Side-chain swaps in a minibinder against a Clostridium DUF3788 domain-containing protein

Target sequence: MDFERMYNKEPLPTYDEMRCFIGNGVVKNFDKIVTFIEENYDFNKEIHYGGKNYGVLIRFRRSSKTLLSLFPEKNSFSCVLVYGKKEIEQFESRRDEFSDYMKQIFNETKHYHDGKWLLIRIQDDKYINELIEMIKIKKKPKKKHIA

Starting binder, 68 residues: NRRARKLREAQLHKFLFQEDYKDEARYIREQGRKNGESKETVEKKLRELEEHADIMNAQFEERIRKLQ

Structure prediction before any mutation:
């Protein structure tokens, strides 16, 4: 098993406990993604238990739809993001904007009936802005209202 | 090992899909009650969801078998 996850079920960990587990080297990137989602989308942060095999995760959900899932890990976090046909076409049209790391994840991810289930791990700040762009491909952010 | 990592990924994806399926089934039932939908209408929606789940589960099982 390459990465250590949280297995607290009853009670589920708080967001602060997840932050402490991830650790100081990565947590600012985790906060950046969570803040980005909360500020730009109408999805609720749902702390969920993934069983003894997968541990604790956050799902961002609304009306039975999942935007993405985040897994807190020791010194990292992982994001699961599902791309259907439209998202795959958008990624391909913008492929040159992405690092070899992101392109390799995309290329190696199996295409199931409902799409590509991308698994993206963040261990530092190198790829965090690309993850934000990948999320924008999944769902267009809300229009900002200027006061 | 790349093969073992891909196996864990496929298993994770199957798990996450099954969680989404359970949530969607619950949502269909809750919305049916809230909106006064007939038993027949709700059951049709649940059958369509199950048909999709059968396709996805078959693909996950095939992938897992090939990686084991």
């Amino acid at each position: 098993m390459d990465f250590e996850r949280m297995y607290n079920k009853e009670p589920l960990p708080t967001y602060d406990e997840m932050r402490c587990f991830i650790g100081n080297g990565v947590v600012k990137n985790f906060d950046k993604i969570v803040t980005f989602i909360e500020e730009n989308y109408d999805f609720n942060k749902e702390i969920h238990y993934g069983g003894k095999n997968y541990g604790v995760l956050i799902r961002f959900r609304r009306s039975s739809k999942t935007l993405l899932s985040l897994f807190p890990e020791k010194n990292s976090f992982s994001c699961v993001l599902v791309y259907g046909k439209k998202e795959i076409e958008q990624f391909e049209s913008r492929r040159d904007e992405f690092s070899d790391y992101m392109k390799q994840i995309f290329n190696e991810t199996k295409h199931y009936h409902d799409g590509k289930w991308l698994l993206i791990r963040i261990q530092d700040d190198k790829y965090i802005n690309e993850l934000i762009e990948m999320i924008k491909i999944k769902k267009k952010p809300k229009k900002k209202h200027i006061a | 090992n790349r093969r073992a990592r891909k196996l864990r990924e496929a298993q994770l994806h199957k798990f996450l899909f099954q969680e989404d399926y359970k949530d969607e089934a619950r949502y269909i039932r809750e919305q049916g009650r809230k909106n006064g939908e007939s038993k027949e209408t709700v059951e049709k929606k649940l059958r369509e969801l199950e048909e999709h789940a059968d396709i996805m589960n078959a693909q996950f099982e095939e992938r897992i078998r090939k990686l084991q």

The site on this DUF3788 protein is a set of strands bordered by loops. Binder helix 1 lays L12, H13, F15, L16 and F17 against a largely hydrophobic surface that includes target Y54, F71, V80 and W117, while its D20 and D23 meet target R59 and R61. Helix 2 covers the target loop from K110 to D114. All structures and outcomes here are computed, and none has been confirmed by experiment. Each round modifies the current lead, initially the starting binder.

1. Introducing L12W into the binder sharply decreases its predicted affinity. The leucine, on helix 1, rests against target Y54 and F71. Tryptophan keeps both and also reaches target F3, R5 and L119. The wider contact brings no benefit, perhaps because the bulky indole fits poorly between the aromatic rings.

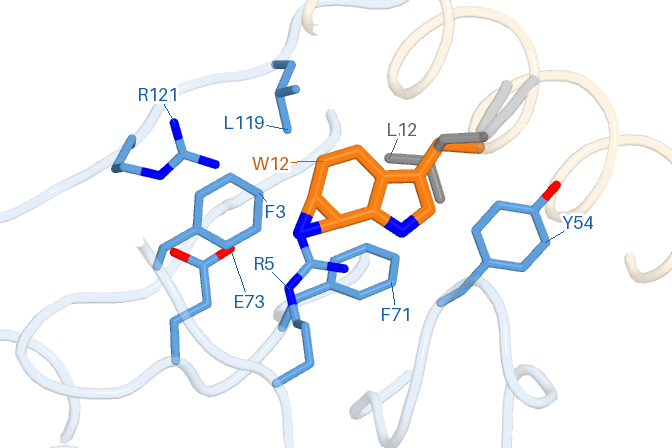
L12W near target Y54, F71 and L119, with the old side chain gray, the new one orange and target residues blue. Each close-up shows one of several predicted models, with close polar atoms joined by dashes; only those that persist from model to model count as bonds in the text.

2. After M56H, the predicted affinity is much lower. Methionine on helix 2 lies along target Y112, H113 and D114, whereas histidine retains only D114. A flexible, nonpolar chain probably follows this loop better than a short polar ring.

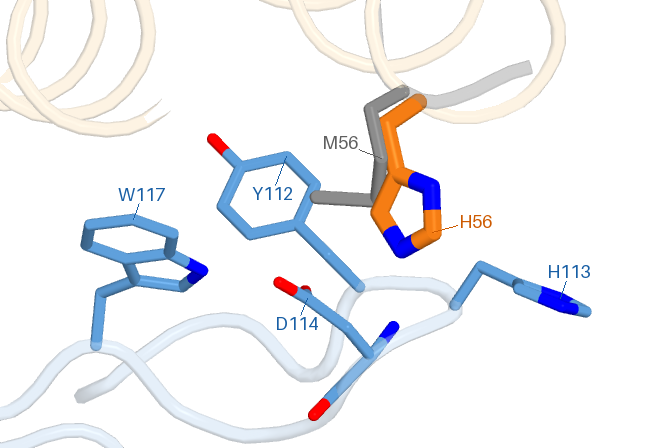
M56H beside target Y112, H113 and D114.

3. Taken together, D20Q+D23A+R63Y appears to disfavor binding in the prediction. Removing the helix 1 aspartates eliminates salt bridges to target R59 and R61 and a hydrogen bond to target T66. On helix 2, Y63 meets target K110 and Y112 as arginine does. Lost charge pairing is the likeliest cost, although no swap is isolated.

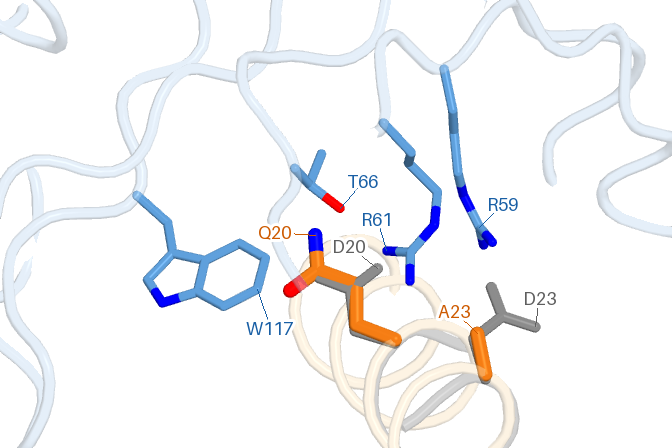
D20Q+D23A with target R59, R61 and T66.

4. The E9M+L12E+F60K variant shows far poorer predicted binding. In the current lead, E9 touches target L119, L12 meets target Y54 and F71, and F60 leans on target Y112. The variant cannot be placed reliably, so its contacts are unknown. Burying new charges against aromatic rings would plausibly be costly.

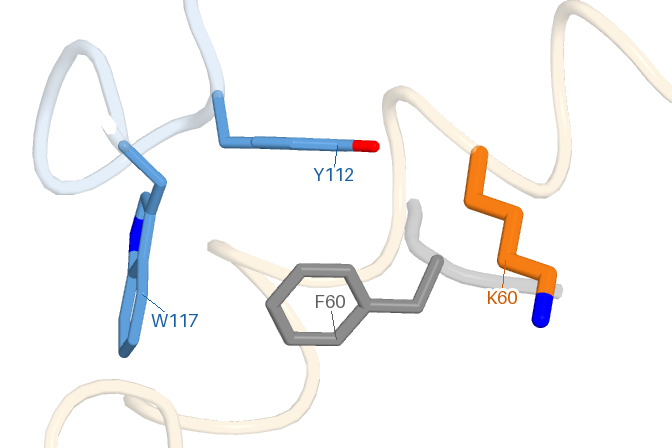
F60K, laid onto the earlier design's pose, near target Y112 and W117.

5. Introducing L16I+E19T+Y27L greatly reduces the computed affinity. I16 keeps the leucine's contacts with target F71 and V80 and adds W117, and L27 stays against target S63 and S64. T19, however, loses the glutamate's hydrogen bond to target H48. That loss may contribute, as may placing two beta-branched residues in helix 1.

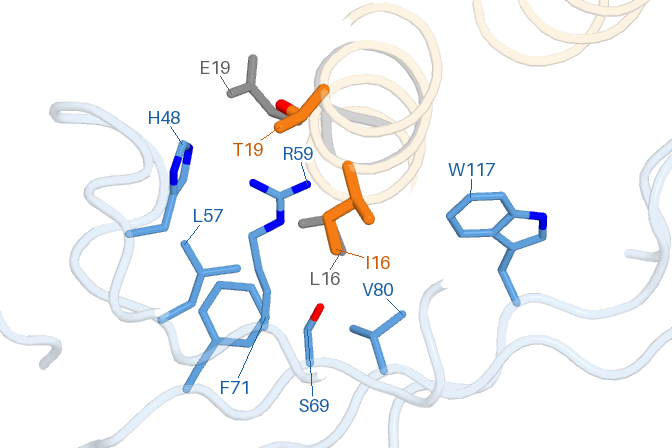
L16I+E19T among target H48, F71, V80 and W117.

6. After R8K, the predicted affinity is about the same, and the swap is not kept. The arginine, early in helix 1, forms a salt bridge with target D2, while lysine finds no stable partner. The bridge therefore seems to contribute little.

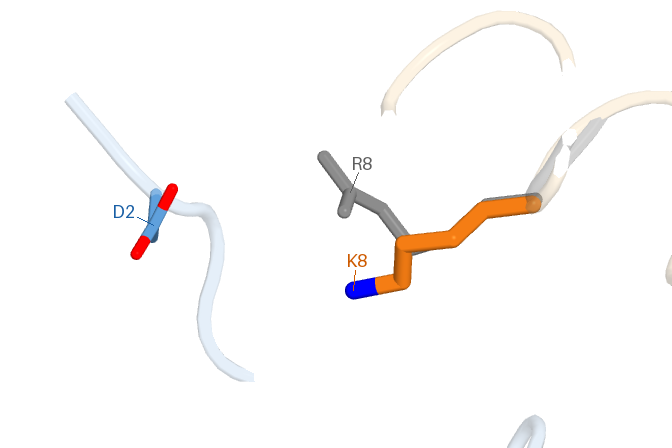
R8K and target D2.

7. Taken on its own, Y27H appears roughly binding-neutral in the prediction, leaving the current lead in place. Tyrosine, late in helix 1, covers target S63 and S64, and histidine reaches only S64. This polar loop apparently tolerates a smaller ring.

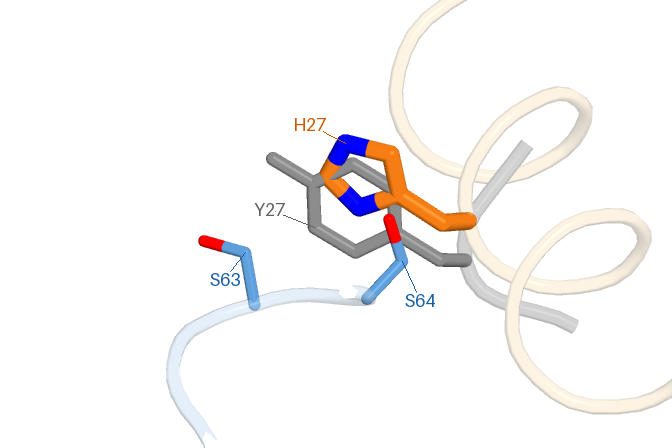
Y27H beside target S63 and S64.

8. The I55Y variant shows poorer modelled binding. Either side chain on helix 2 contacts target H113, so the larger ring gains no new partner. Nearby, binder Q59 loses contact with target Y112, suggesting that tyrosine disturbs how the helix sits on the loop.

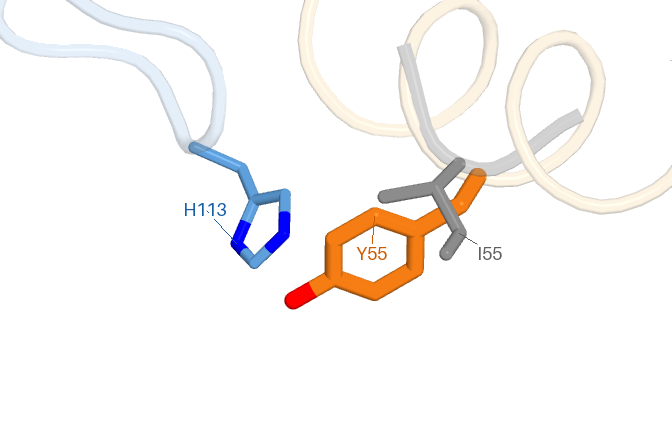
I55Y next to target H113.

9. Introducing H13L+F17I+D23W markedly decreases the expected affinity. L13 and I17 still touch target W117, but the histidine's hydrogen bond to its backbone is gone. W23 lies against target R61 and S64, giving up the salt bridges to R59 and R61. Lost charge pairing is again a candidate cause, inseparable here from the other changes.

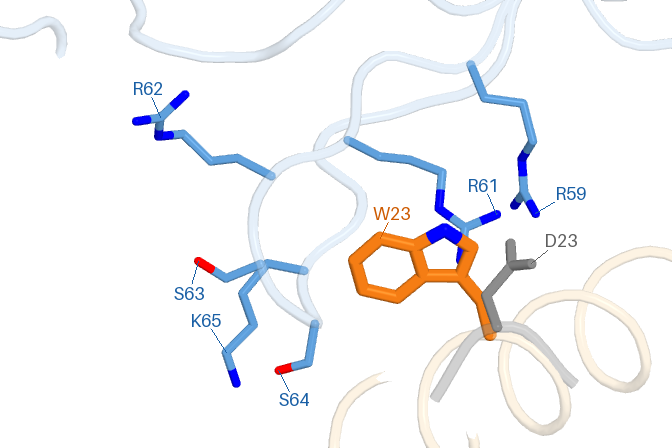
D23W near target R59, R61 and S64.

10. After E9D+F17L+Q59N, the predicted affinity is far lower. In the current lead, E9 contacts target L119, F17 contacts target W117, and Q59 hydrogen-bonds to the backbone of target H113. Each replacement is smaller and may fall short of its partner, but no dependable arrangement of the complex emerges to show this.

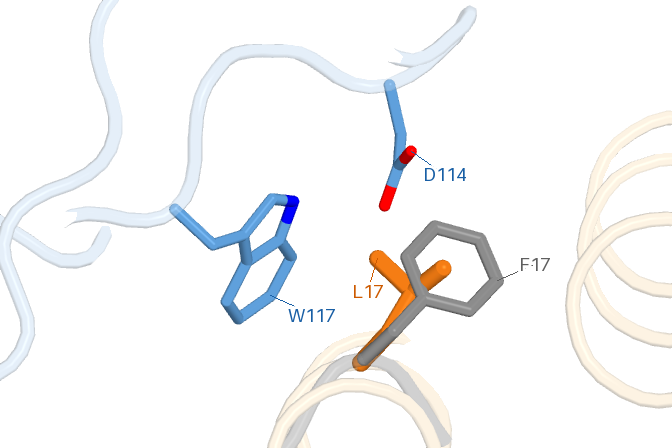
F17L with target D114 and W117.

11. Taken as a set, L16W+E19H+M56H appears to strongly disfavor predicted binding. The swaps alter residues facing target F71 and V80, H48, and the Y112 loop, and the variant's position on the target is uncertain. M56H is already damaging alone, so the effect of the other two cannot be read from this result.

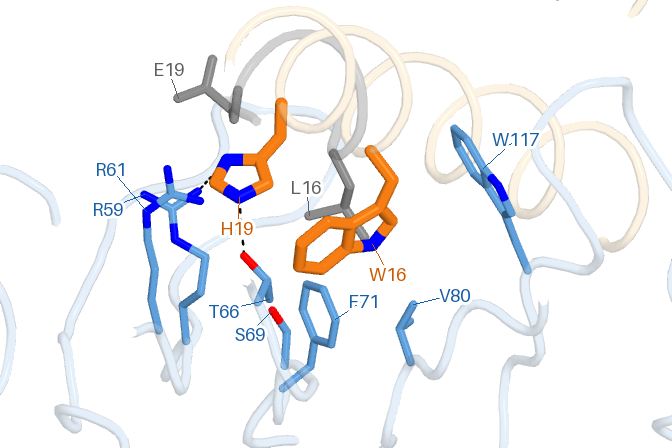
L16W+E19H among target R59, F71, V80 and W117.

12. The L16A+D20Y+E24M variant shows much poorer computed binding. It removes the leucine that meets target F71 and V80, the aspartate paired with target R59, and the glutamate hydrogen-bonded to target S64. No trustworthy placement results, possibly because hydrophobic and polar anchors disappear together.

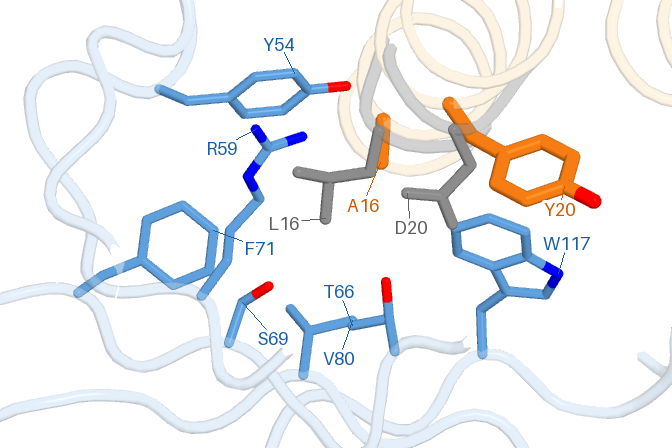
L16A+D20Y near target R59, T66, F71 and V80.

13. Introducing K6L+L12I+R63Y increases the predicted affinity, and this variant becomes the current lead. I12 keeps target Y54 and F71 and adds L119. L6, like the lysine, only grazes target E108, and Y63 retains target K110 and Y112. Binder R8 also leaves target D2 for the N53 backbone and Y54, approaching the like-charged target R5. A snugger aliphatic fit at position 12 is plausible, but the gain belongs to the combination.

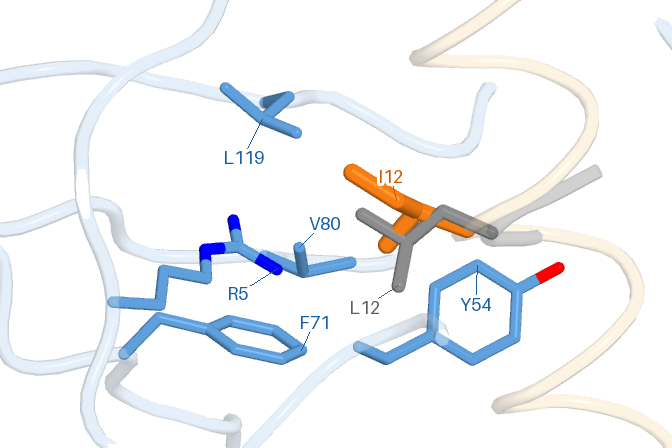
L12I among target Y54, F71 and L119.

14. After Y27E, the modelled affinity is lower than that of the new lead. Glutamate still touches target S63 and S64, but binder E24 loses its hydrogen bond to S64. Since histidine is tolerated here, the trouble may be an extra negative charge beside binder D23 and E24.

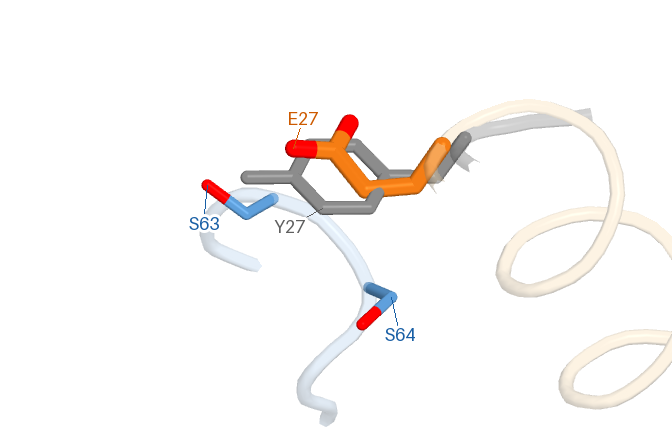
Y27E alongside target S63 and S64.

15. Taken together, L6A+Q11F+L16M is predicted to disfavor binding heavily. A6 loses its slight contact with target E108. F11 keeps a backbone hydrogen bond to target Y54 but no longer nestles against it, and M16 exchanges target S69 for W117 while retaining F71 and V80. Binder R8 also leaves Y54, so looser packing around that ring may be partly responsible.

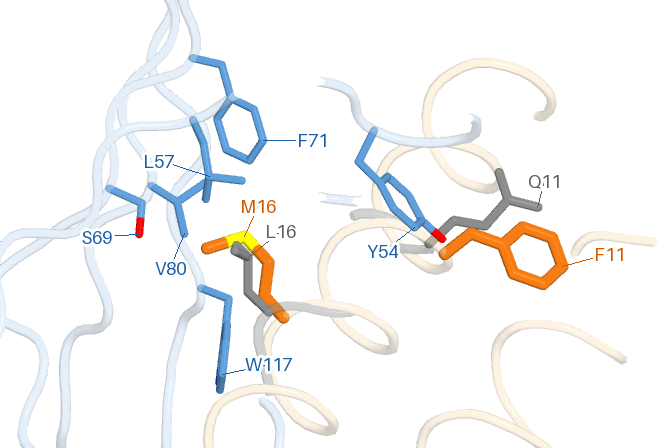
Q11F+L16M with target Y54, S69, F71 and W117.

16. The F17H+E19K+M56G variant shows far poorer predicted binding. The original residues engage target W117, H48 and the Y112 loop, respectively, while the new complex is too uncertain to interpret. Glycine offers no side chain and tends to destabilize helices, and lysine would bring positive charge near target R59, either of which could matter.

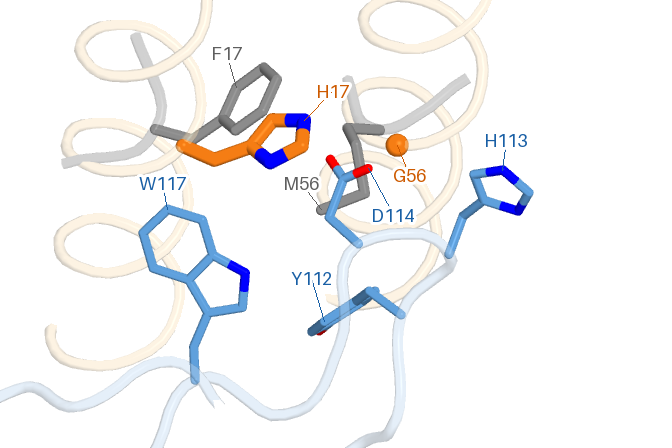
F17H+M56G beside target Y112, H113, D114 and W117.

17. Introducing L16Q steeply decreases the computed affinity. Leucine sits against target S69, F71 and V80. Glutamine hydrogen-bonds to S69 and touches F71 and W117, but loses V80. The new bond probably fails to repay the cost of stripping water from an amide in this hydrophobic patch.

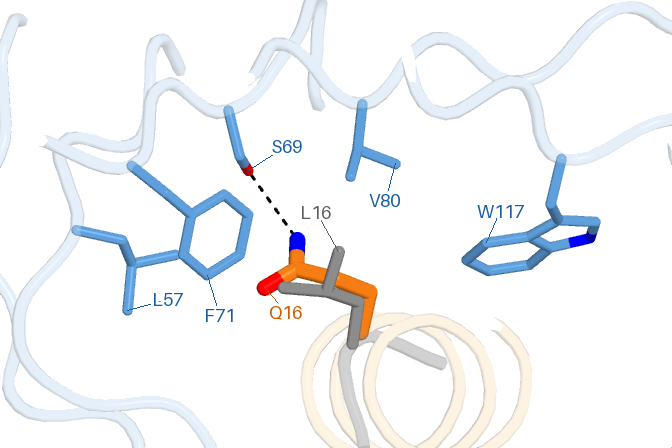
L16Q among target S69, F71, V80 and W117.

18. After H52W+M56S+Q59Y, the expected affinity is much lower. On helix 2, W52 trades a hydrogen bond to target D114 for packing against H113 and D114. S56 replaces the methionine's broad contact with a hydrogen bond to target H113, and Y59 bonds to target K110 instead of the H113 backbone. The result fits a need for methionine at position 56, without isolating it.

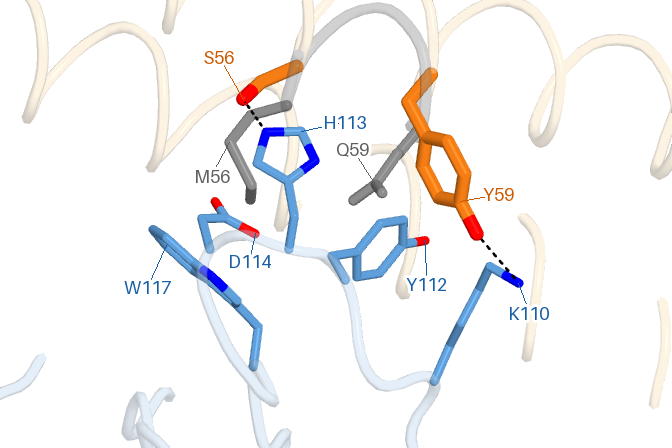
M56S+Q59Y near target K110, Y112 and H113.

19. Taken on its own, H13A appears to favor binding in the prediction, and the swap is kept. Alanine gives up the hydrogen bond to the backbone of target W117 yet still touches that residue, which binder L16 now reaches too. A small side chain may let helix 1 settle more comfortably, though the contacts alone do not establish why.

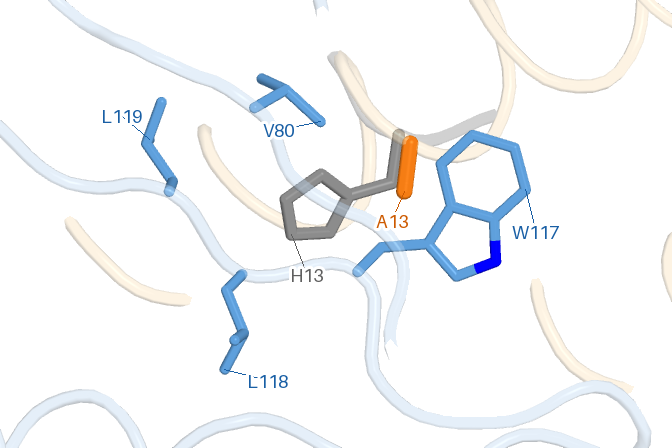
H13A beside target V80, W117 and L119.

The best design overall carries K6L+L12I+H13A+R63Y. It is predicted to bind far better than the starting binder, with a confidently modelled interface.

Final sequence: NRRARLLREAQIAKFLFQEDYKDEARYIREQGRKNGESKETVEKKLRELEEHADIMNAQFEEYIRKLQ

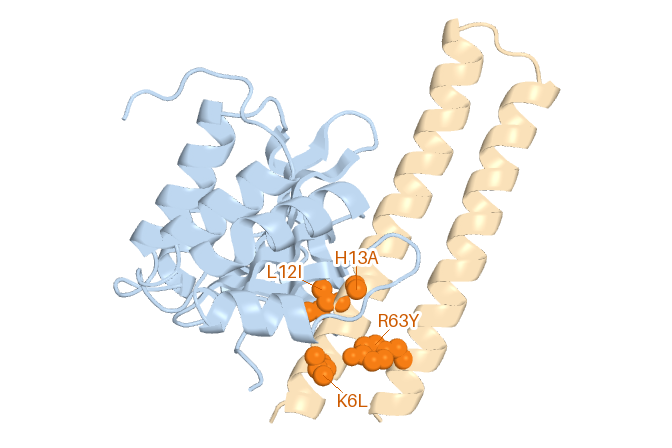
The final complex, with the target pale blue, the binder pale orange and side chains that differ from the start as orange spheres.

The predictions favor a binder with a closely fitted nonpolar face on helix 1: isoleucine or leucine at position 12 against target Y54 and F71, alanine at 13 against target W117, and leucine at 16 over target F71 and V80. Binder F15 and F17 flank this core, although F15 is untested and F17 is changed only in combinations. On helix 2, they favor methionine at 56 and isoleucine at 55 along the target loop around H113, with Q59 and F60 retained beside them.

Combined swaps also suggest keeping binder D20 and D23 opposite target R59 and R61, and binder E19 near target H48. Binder positions 8 and 27 tolerate conservative changes, while L6 and Y63 are supported only together with I12. The predictions argue against bulky aromatics at 12 or 55, polar residues at 16 or 56, and glutamate at 27. On this surface, an added contact or hydrogen bond seems to matter less than a side chain of suitable size and polarity.